Target, an S24 family peptidase from Vibrio tasmaniensis: MHKQYLSMNFFPITVDASITNFESPALDYAESNISIDELLIDDPNSMFFVRVSGDSMQGLRIFESDILVVNRKRLPEHLSIVVANYNGAFVVKRLNRHIPALVSIDYFGRESVVPITEDDTLQIEGVVTSTIRALVPEGFRL

Starting binder, a nanobody numbered sequentially along its chain: DVQLQESGGGLVQAGGSLRLSCAASGSLYRLFKVGWWRQAPGKEREFVARIILGVLIKLADSVKGRFTISIDSAENTLALQMNRLKPEDTAVYYCFAKGLTKYWGQGTQVTVSS

The site combined target strand residues N85 and L122 to I124 with loops around L75, R97 and E118. The binder's CDR1 lay against L75, P76 and the strand, CDR2 covered R97 and P100, and CDR3 reached N85 and Q123. Binder residues K33 and R50 formed salt bridges with target E118.

All structures and effects on binding described here were computed from a model of the interface, not measured.

## Design 1: F32L

F32L, in CDR1, was predicted to be strongly beneficial and gave the new working design. Phenylalanine had touched target I116, E118 and L122, with a backbone hydrogen bond to L122. Leucine kept only the packing against E118 and L122, but binder I52, V55 and K98 gained contacts. The smaller side chain may have let neighbouring loops settle closer.

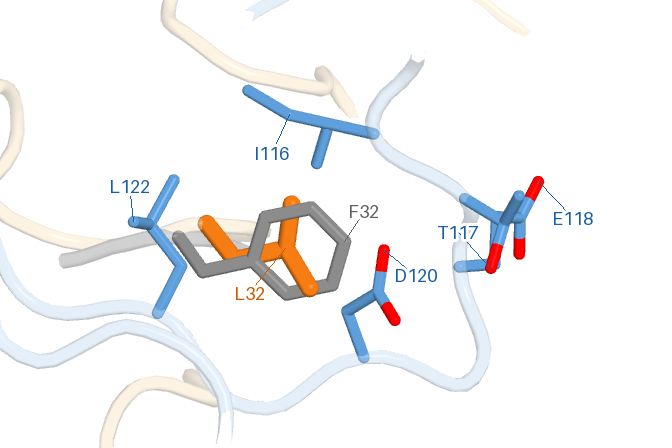
F32L is shown near I116, E118 and L122, with the old side chain gray, the new one orange and target residues blue. Dashes in these pictures mark polar contacts in a single prediction; the text counts only contacts that most of the models share.

## Design 2: R30Y

The CDR1 mutation R30Y was predicted to be neutral and was not kept. Tyrosine gave up arginine's salt bridge to target E125, but spread over R72 and P76 and hydrogen-bonded to that loop's backbone. Both residues paired with target I124 through the main chain, which may have mattered more than either side chain.

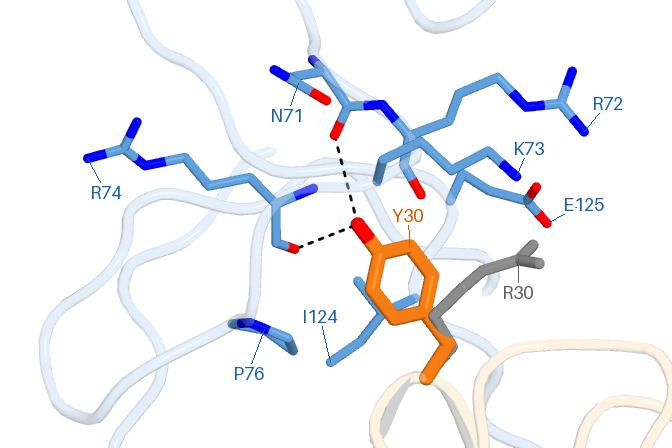
R30Y is shown with target R72, P76, I124 and E125.

## Design 3: G99P

A strongly deleterious effect was predicted for G99P in CDR3, so glycine stayed. It had formed a backbone hydrogen bond with target L122, whereas the proline variant could not be placed reliably. Proline lacks an amide hydrogen and restricts the main chain, either of which could have disrupted that pairing.

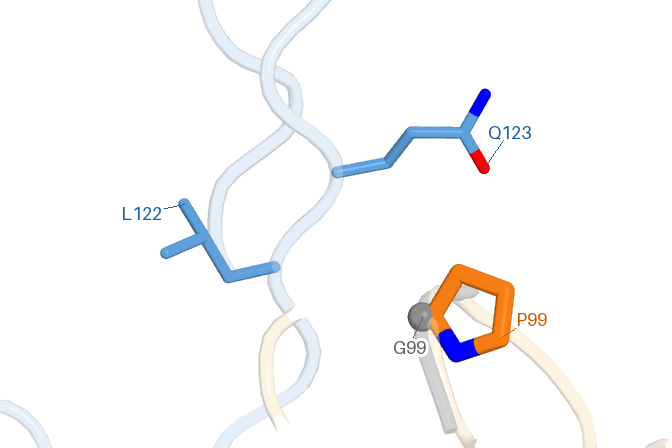
G99P appears beside target L122 and Q123.

## Design 4: K33T

K33T, in CDR1, was predicted to be highly deleterious and was dropped. Lysine had formed a salt bridge with target E118; short, uncharged threonine made no lasting contact. Binder L32 and I52 also lost E118, and L56 left target P100, suggesting that the bridge held the surrounding interface together.

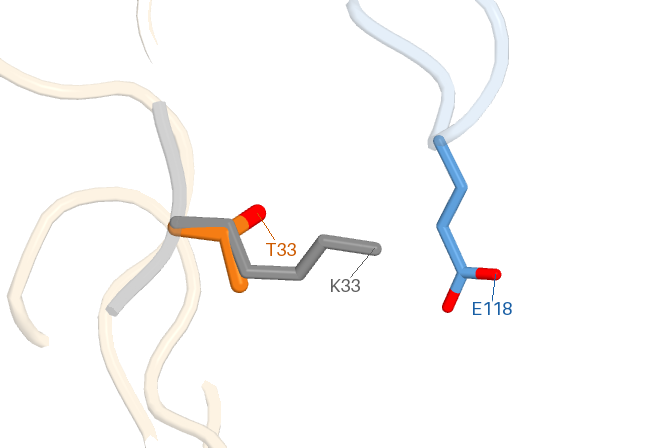
K33T is drawn with target E118.

## Design 5: R30N and L56H

Together, R30N and L56H were predicted to be beneficial, and both entered the working design. Asparagine lost the salt bridge to target E125 but kept the hydrogen bonds to I124 and touched P76. In CDR2, histidine retained leucine's contact with target P100 and added hydrogen bonds to the backbone of R97 and H98. Binder L32 also regained its backbone bond to target L122. Either mutation could have supplied the gain.

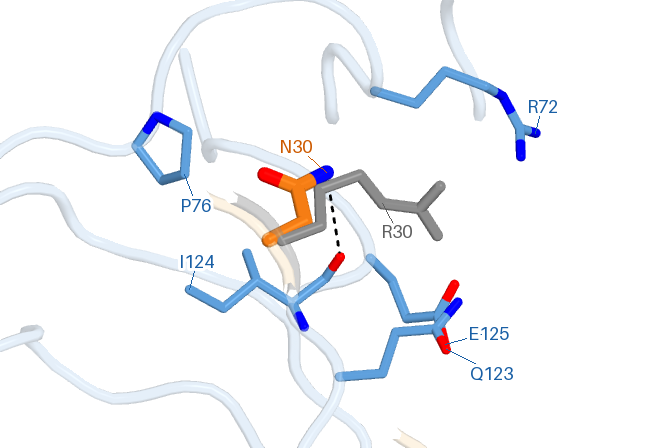
R30N is shown among target R72, P76, I124 and E125.

## Design 6: Y29K and I52R

Combining Y29K in CDR1 with I52R in CDR2 was predicted to be severely deleterious, and neither was kept. Tyrosine had rested against target L75, P76 and R97, and isoleucine against E118. With both replaced by positive residues, the model found no dependable binding arrangement, leaving the cause unresolved.

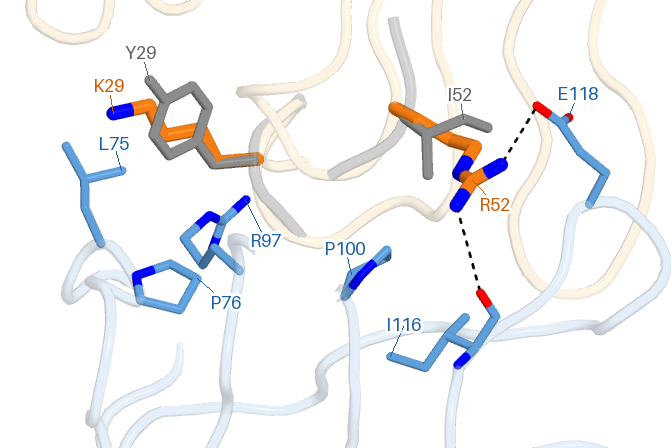
Y29K and I52R appear with target L75, P76, R97 and E118.

## Design 7: Y29R

Y29R alone was predicted to be deleterious, so tyrosine remained. Arginine still touched target L75, and gained a salt bridge to E77 and a hydrogen bond to the P76 backbone. However, it lost tyrosine's packing against P76 and R97 and put a positive charge near R97. Lost packing and repulsion probably outweighed the new bonds.

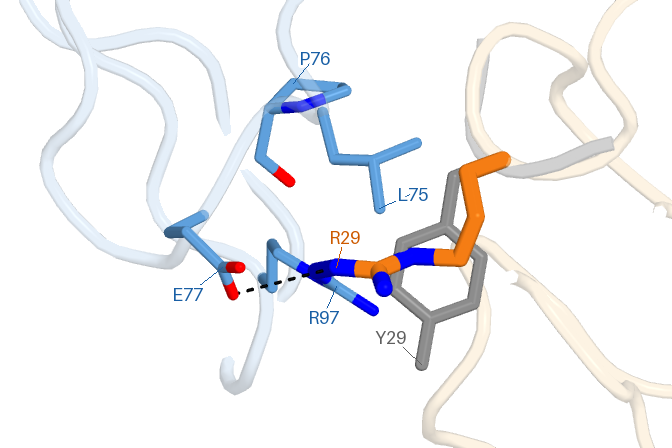
Y29R is drawn with target L75, P76, E77 and R97.

## Design 8: G54R and G99A

The prediction for G54R with G99A was strongly deleterious, and both glycines stayed. In CDR2, G54 had only grazed target R97; arginine reached L75 and E77 but brought its charge close to R97, while binder Y29 lost its hold on that residue. A99 preserved the backbone bond to target L122 and touched Q123. Displacement of Y29 was a plausible cause, though neither mutation was tested alone.

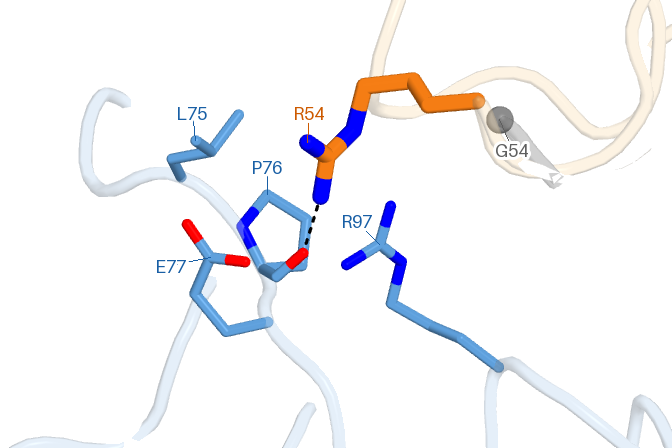
G54R is shown near target L75, E77 and R97.

## Design 9: L32F and H56N

L32F with H56N was predicted to be highly deleterious and was set aside. The restored phenylalanine reached target I116 but lacked leucine's backbone bond to L122. Asparagine merely brushed target H98 and I99, losing histidine's hydrogen bonds and its packing against P100. Both changes may have contributed.

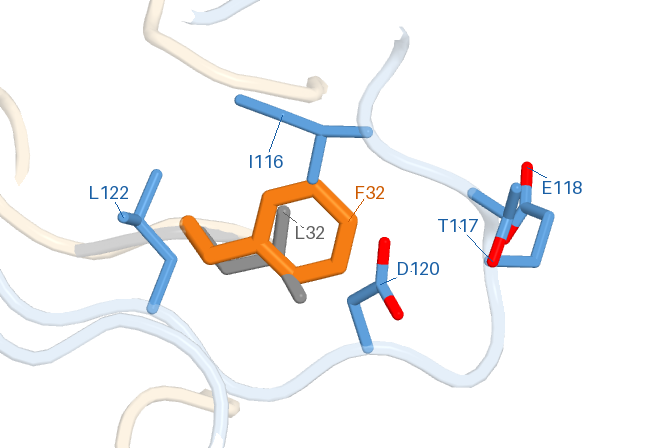
L32F appears with target I116, E118, D120 and L122.

## Design 10: V55T and Y103R

A deleterious effect was predicted for V55T in CDR2 with Y103R in CDR3, and the working design stood. Valine had lain against target R97 and H98; the similarly sized but polar threonine hydrogen-bonded to the R97 backbone and lost H98. Y103 had only skimmed target Q123, and arginine found no stable partner. The new hydrogen bond apparently did not offset the losses.

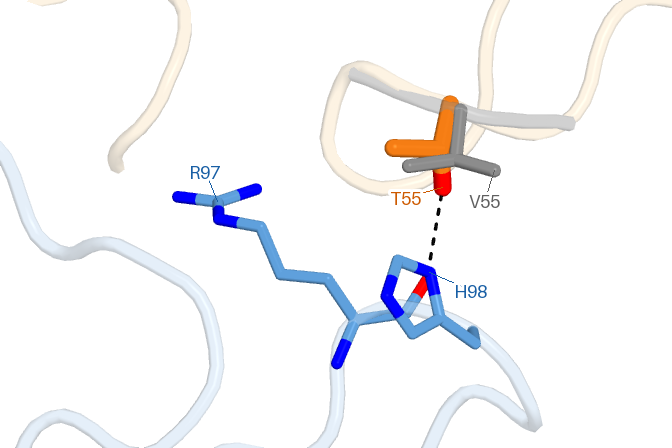
V55T is drawn beside target R97 and H98.

## Design 11: L32I and L100W

L32I and L100W were jointly predicted to be strongly deleterious and were discarded. Isoleucine kept leucine's contacts with target D120 and L122 and added I116. In CDR3, tryptophan covered target N85 and Q123 as leucine had, adding a hydrogen bond from its backbone to Q123. These contacts did not explain the outcome.

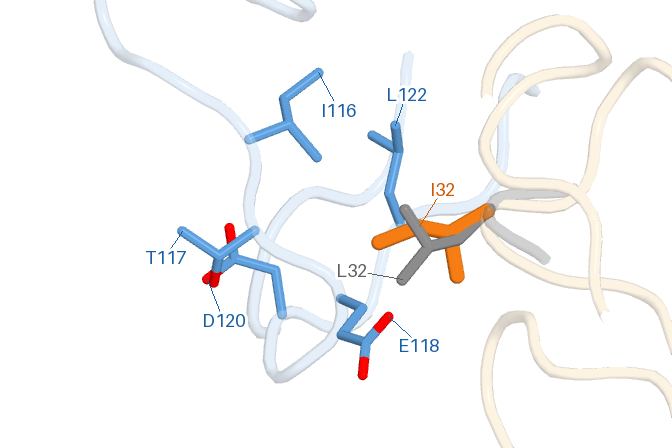
L32I is shown among target I116, D120 and L122.

## Design 12: I52F and H56I

The CDR2 pair I52F and H56I was predicted to be beneficial, and both were carried into the working design. At position 52, isoleucine had touched only target E118, whereas phenylalanine spanned P100, I116, T117 and E118. I56 kept the contact with target P100 but gave up histidine's hydrogen bonds. Broader nonpolar packing by the ring may have compensated, although its effect was not isolated.

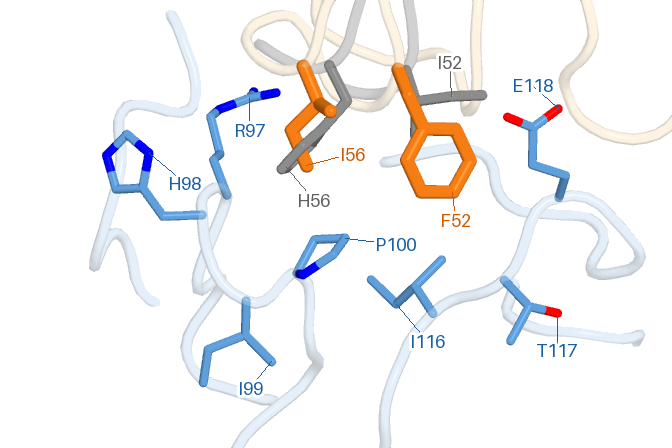
H56I and I52F appear with target H98, P100, I116 and E118.

## Design 13: R50L and F52Y

For R50L with F52Y, both in CDR2, the prediction was severely deleterious, and neither was retained. Leucine could not replace arginine's salt bridge to target E118. Tyrosine hydrogen-bonded to E118 but left P100, I116 and T117. Binder K33 also lost its bridge to E118, and a new one from K58 apparently could not make up for the disruption.

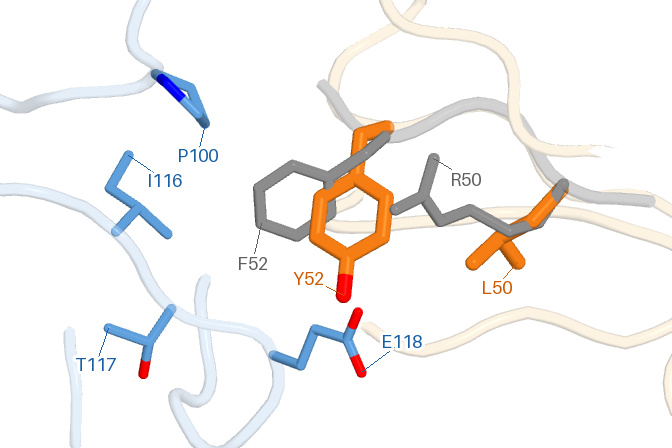
F52Y and R50L are shown with target P100, I116 and E118.

## Design 14: N30E and L100M

N30E with L100M was predicted to be deleterious, leaving the working design unchanged. Glutamate kept the main-chain pairing with target I124 and touched P76, but lost asparagine's additional hydrogen bond to the I124 backbone. Methionine extended leucine's contacts to target T121 and L122. The lost bond may have mattered, since a charged carboxylate cannot donate one as an amide can.

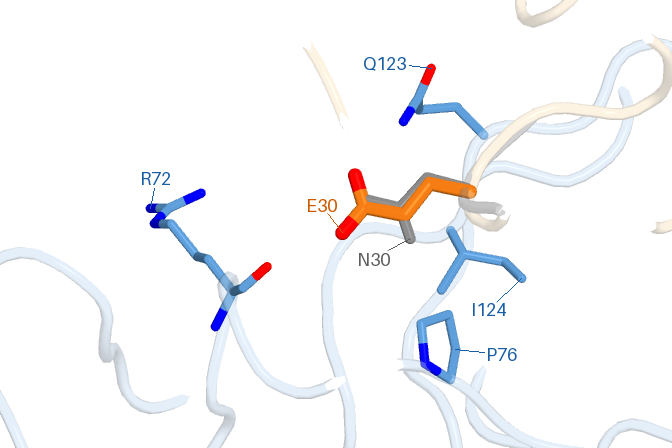
N30E is drawn near target R72, P76 and I124.

## Design 15: Y29F and L32V

Y29F and L32V together were predicted to be highly deleterious and were not adopted. Phenylalanine held target L75 and R97 but lost P76, while the shorter valine kept L122 and lost E118. Though conservative, both mutations thinned CDR1's packing, which could account for the result.

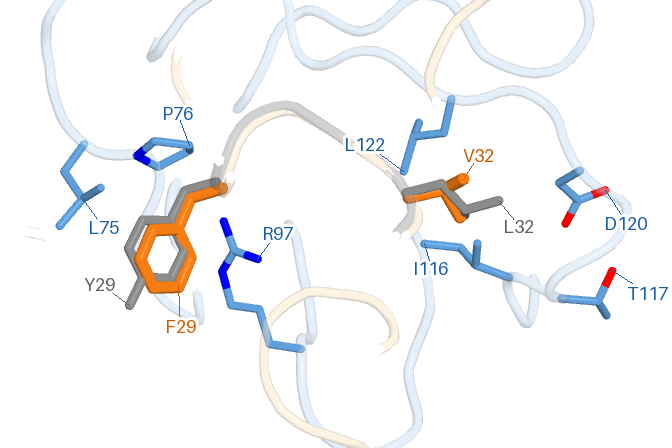
Y29F and L32V appear with target L75, P76, R97 and L122.

## Design 16: L32I

On its own, L32I was predicted to be deleterious, and leucine stayed. Isoleucine retained target L122 but exchanged E118 for I116 and D120. The two side chains are isomers, so shape probably mattered here: isoleucine branches closer to the backbone.

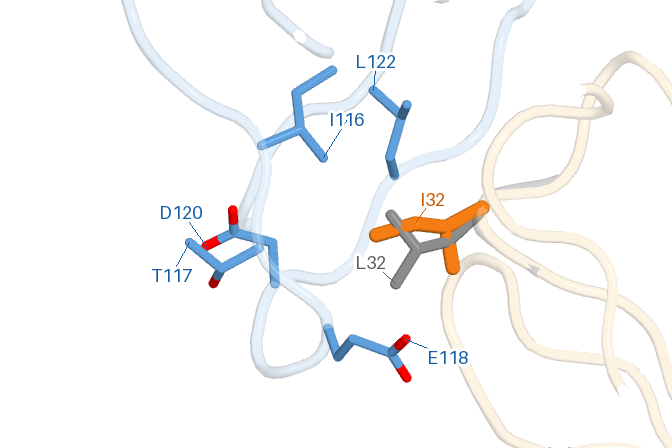
L32I is shown with target I116, E118, D120 and L122.

## What the predictions favored

Design 12 was the best overall, carrying R30N, F32L, I52F and L56I relative to the start. Its interface was modelled with confidence and predicted to be far better than the original.

Final sequence: DVQLQESGGGLVQAGGSLRLSCAASGSLYNLLKVGWWRQAPGKEREFVARIFLGVIIKLADSVKGRFTISIDSAENTLALQMNRLKPEDTAVYYCFAKGLTKYWGQGTQVTVSS

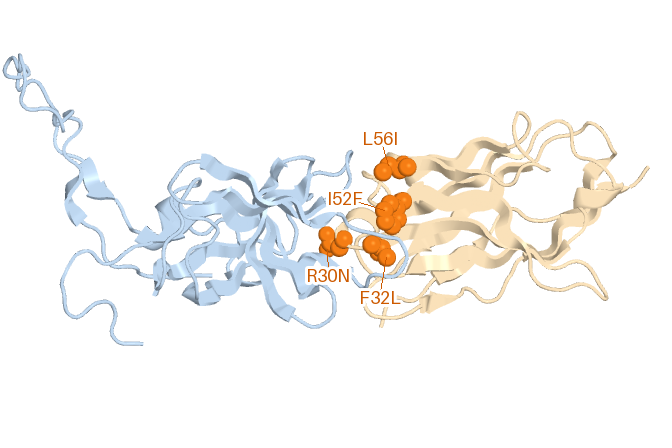
The whole final complex is shown with the target pale blue, the binder pale orange and side chains that differ from the start as orange spheres.

The predictions favored a binder that surrounded target E118 with positive K33 and R50, and paired its backbone with the target strand, N30 against I124 and G99 against L122. Position 30 also accepted arginine or tyrosine. Around these anchors, the preferred binder side chains were tyrosine at 29 against target L75, P76 and R97, leucine at 32 against L122, and leucine at 100 over N85 and Q123. In CDR2, F52, L53, V55 and I56 supplied a nonpolar face for the target's R97 to P100 loop and I116, with some of these choices supported only in combination.

The predictions argued against removing the charges beside target E118, bringing arginine near target R97, placing proline at binder position 99, or replacing binder L32 with phenylalanine or a beta-branched residue. Extra contacts were not enough when they came at the expense of these features.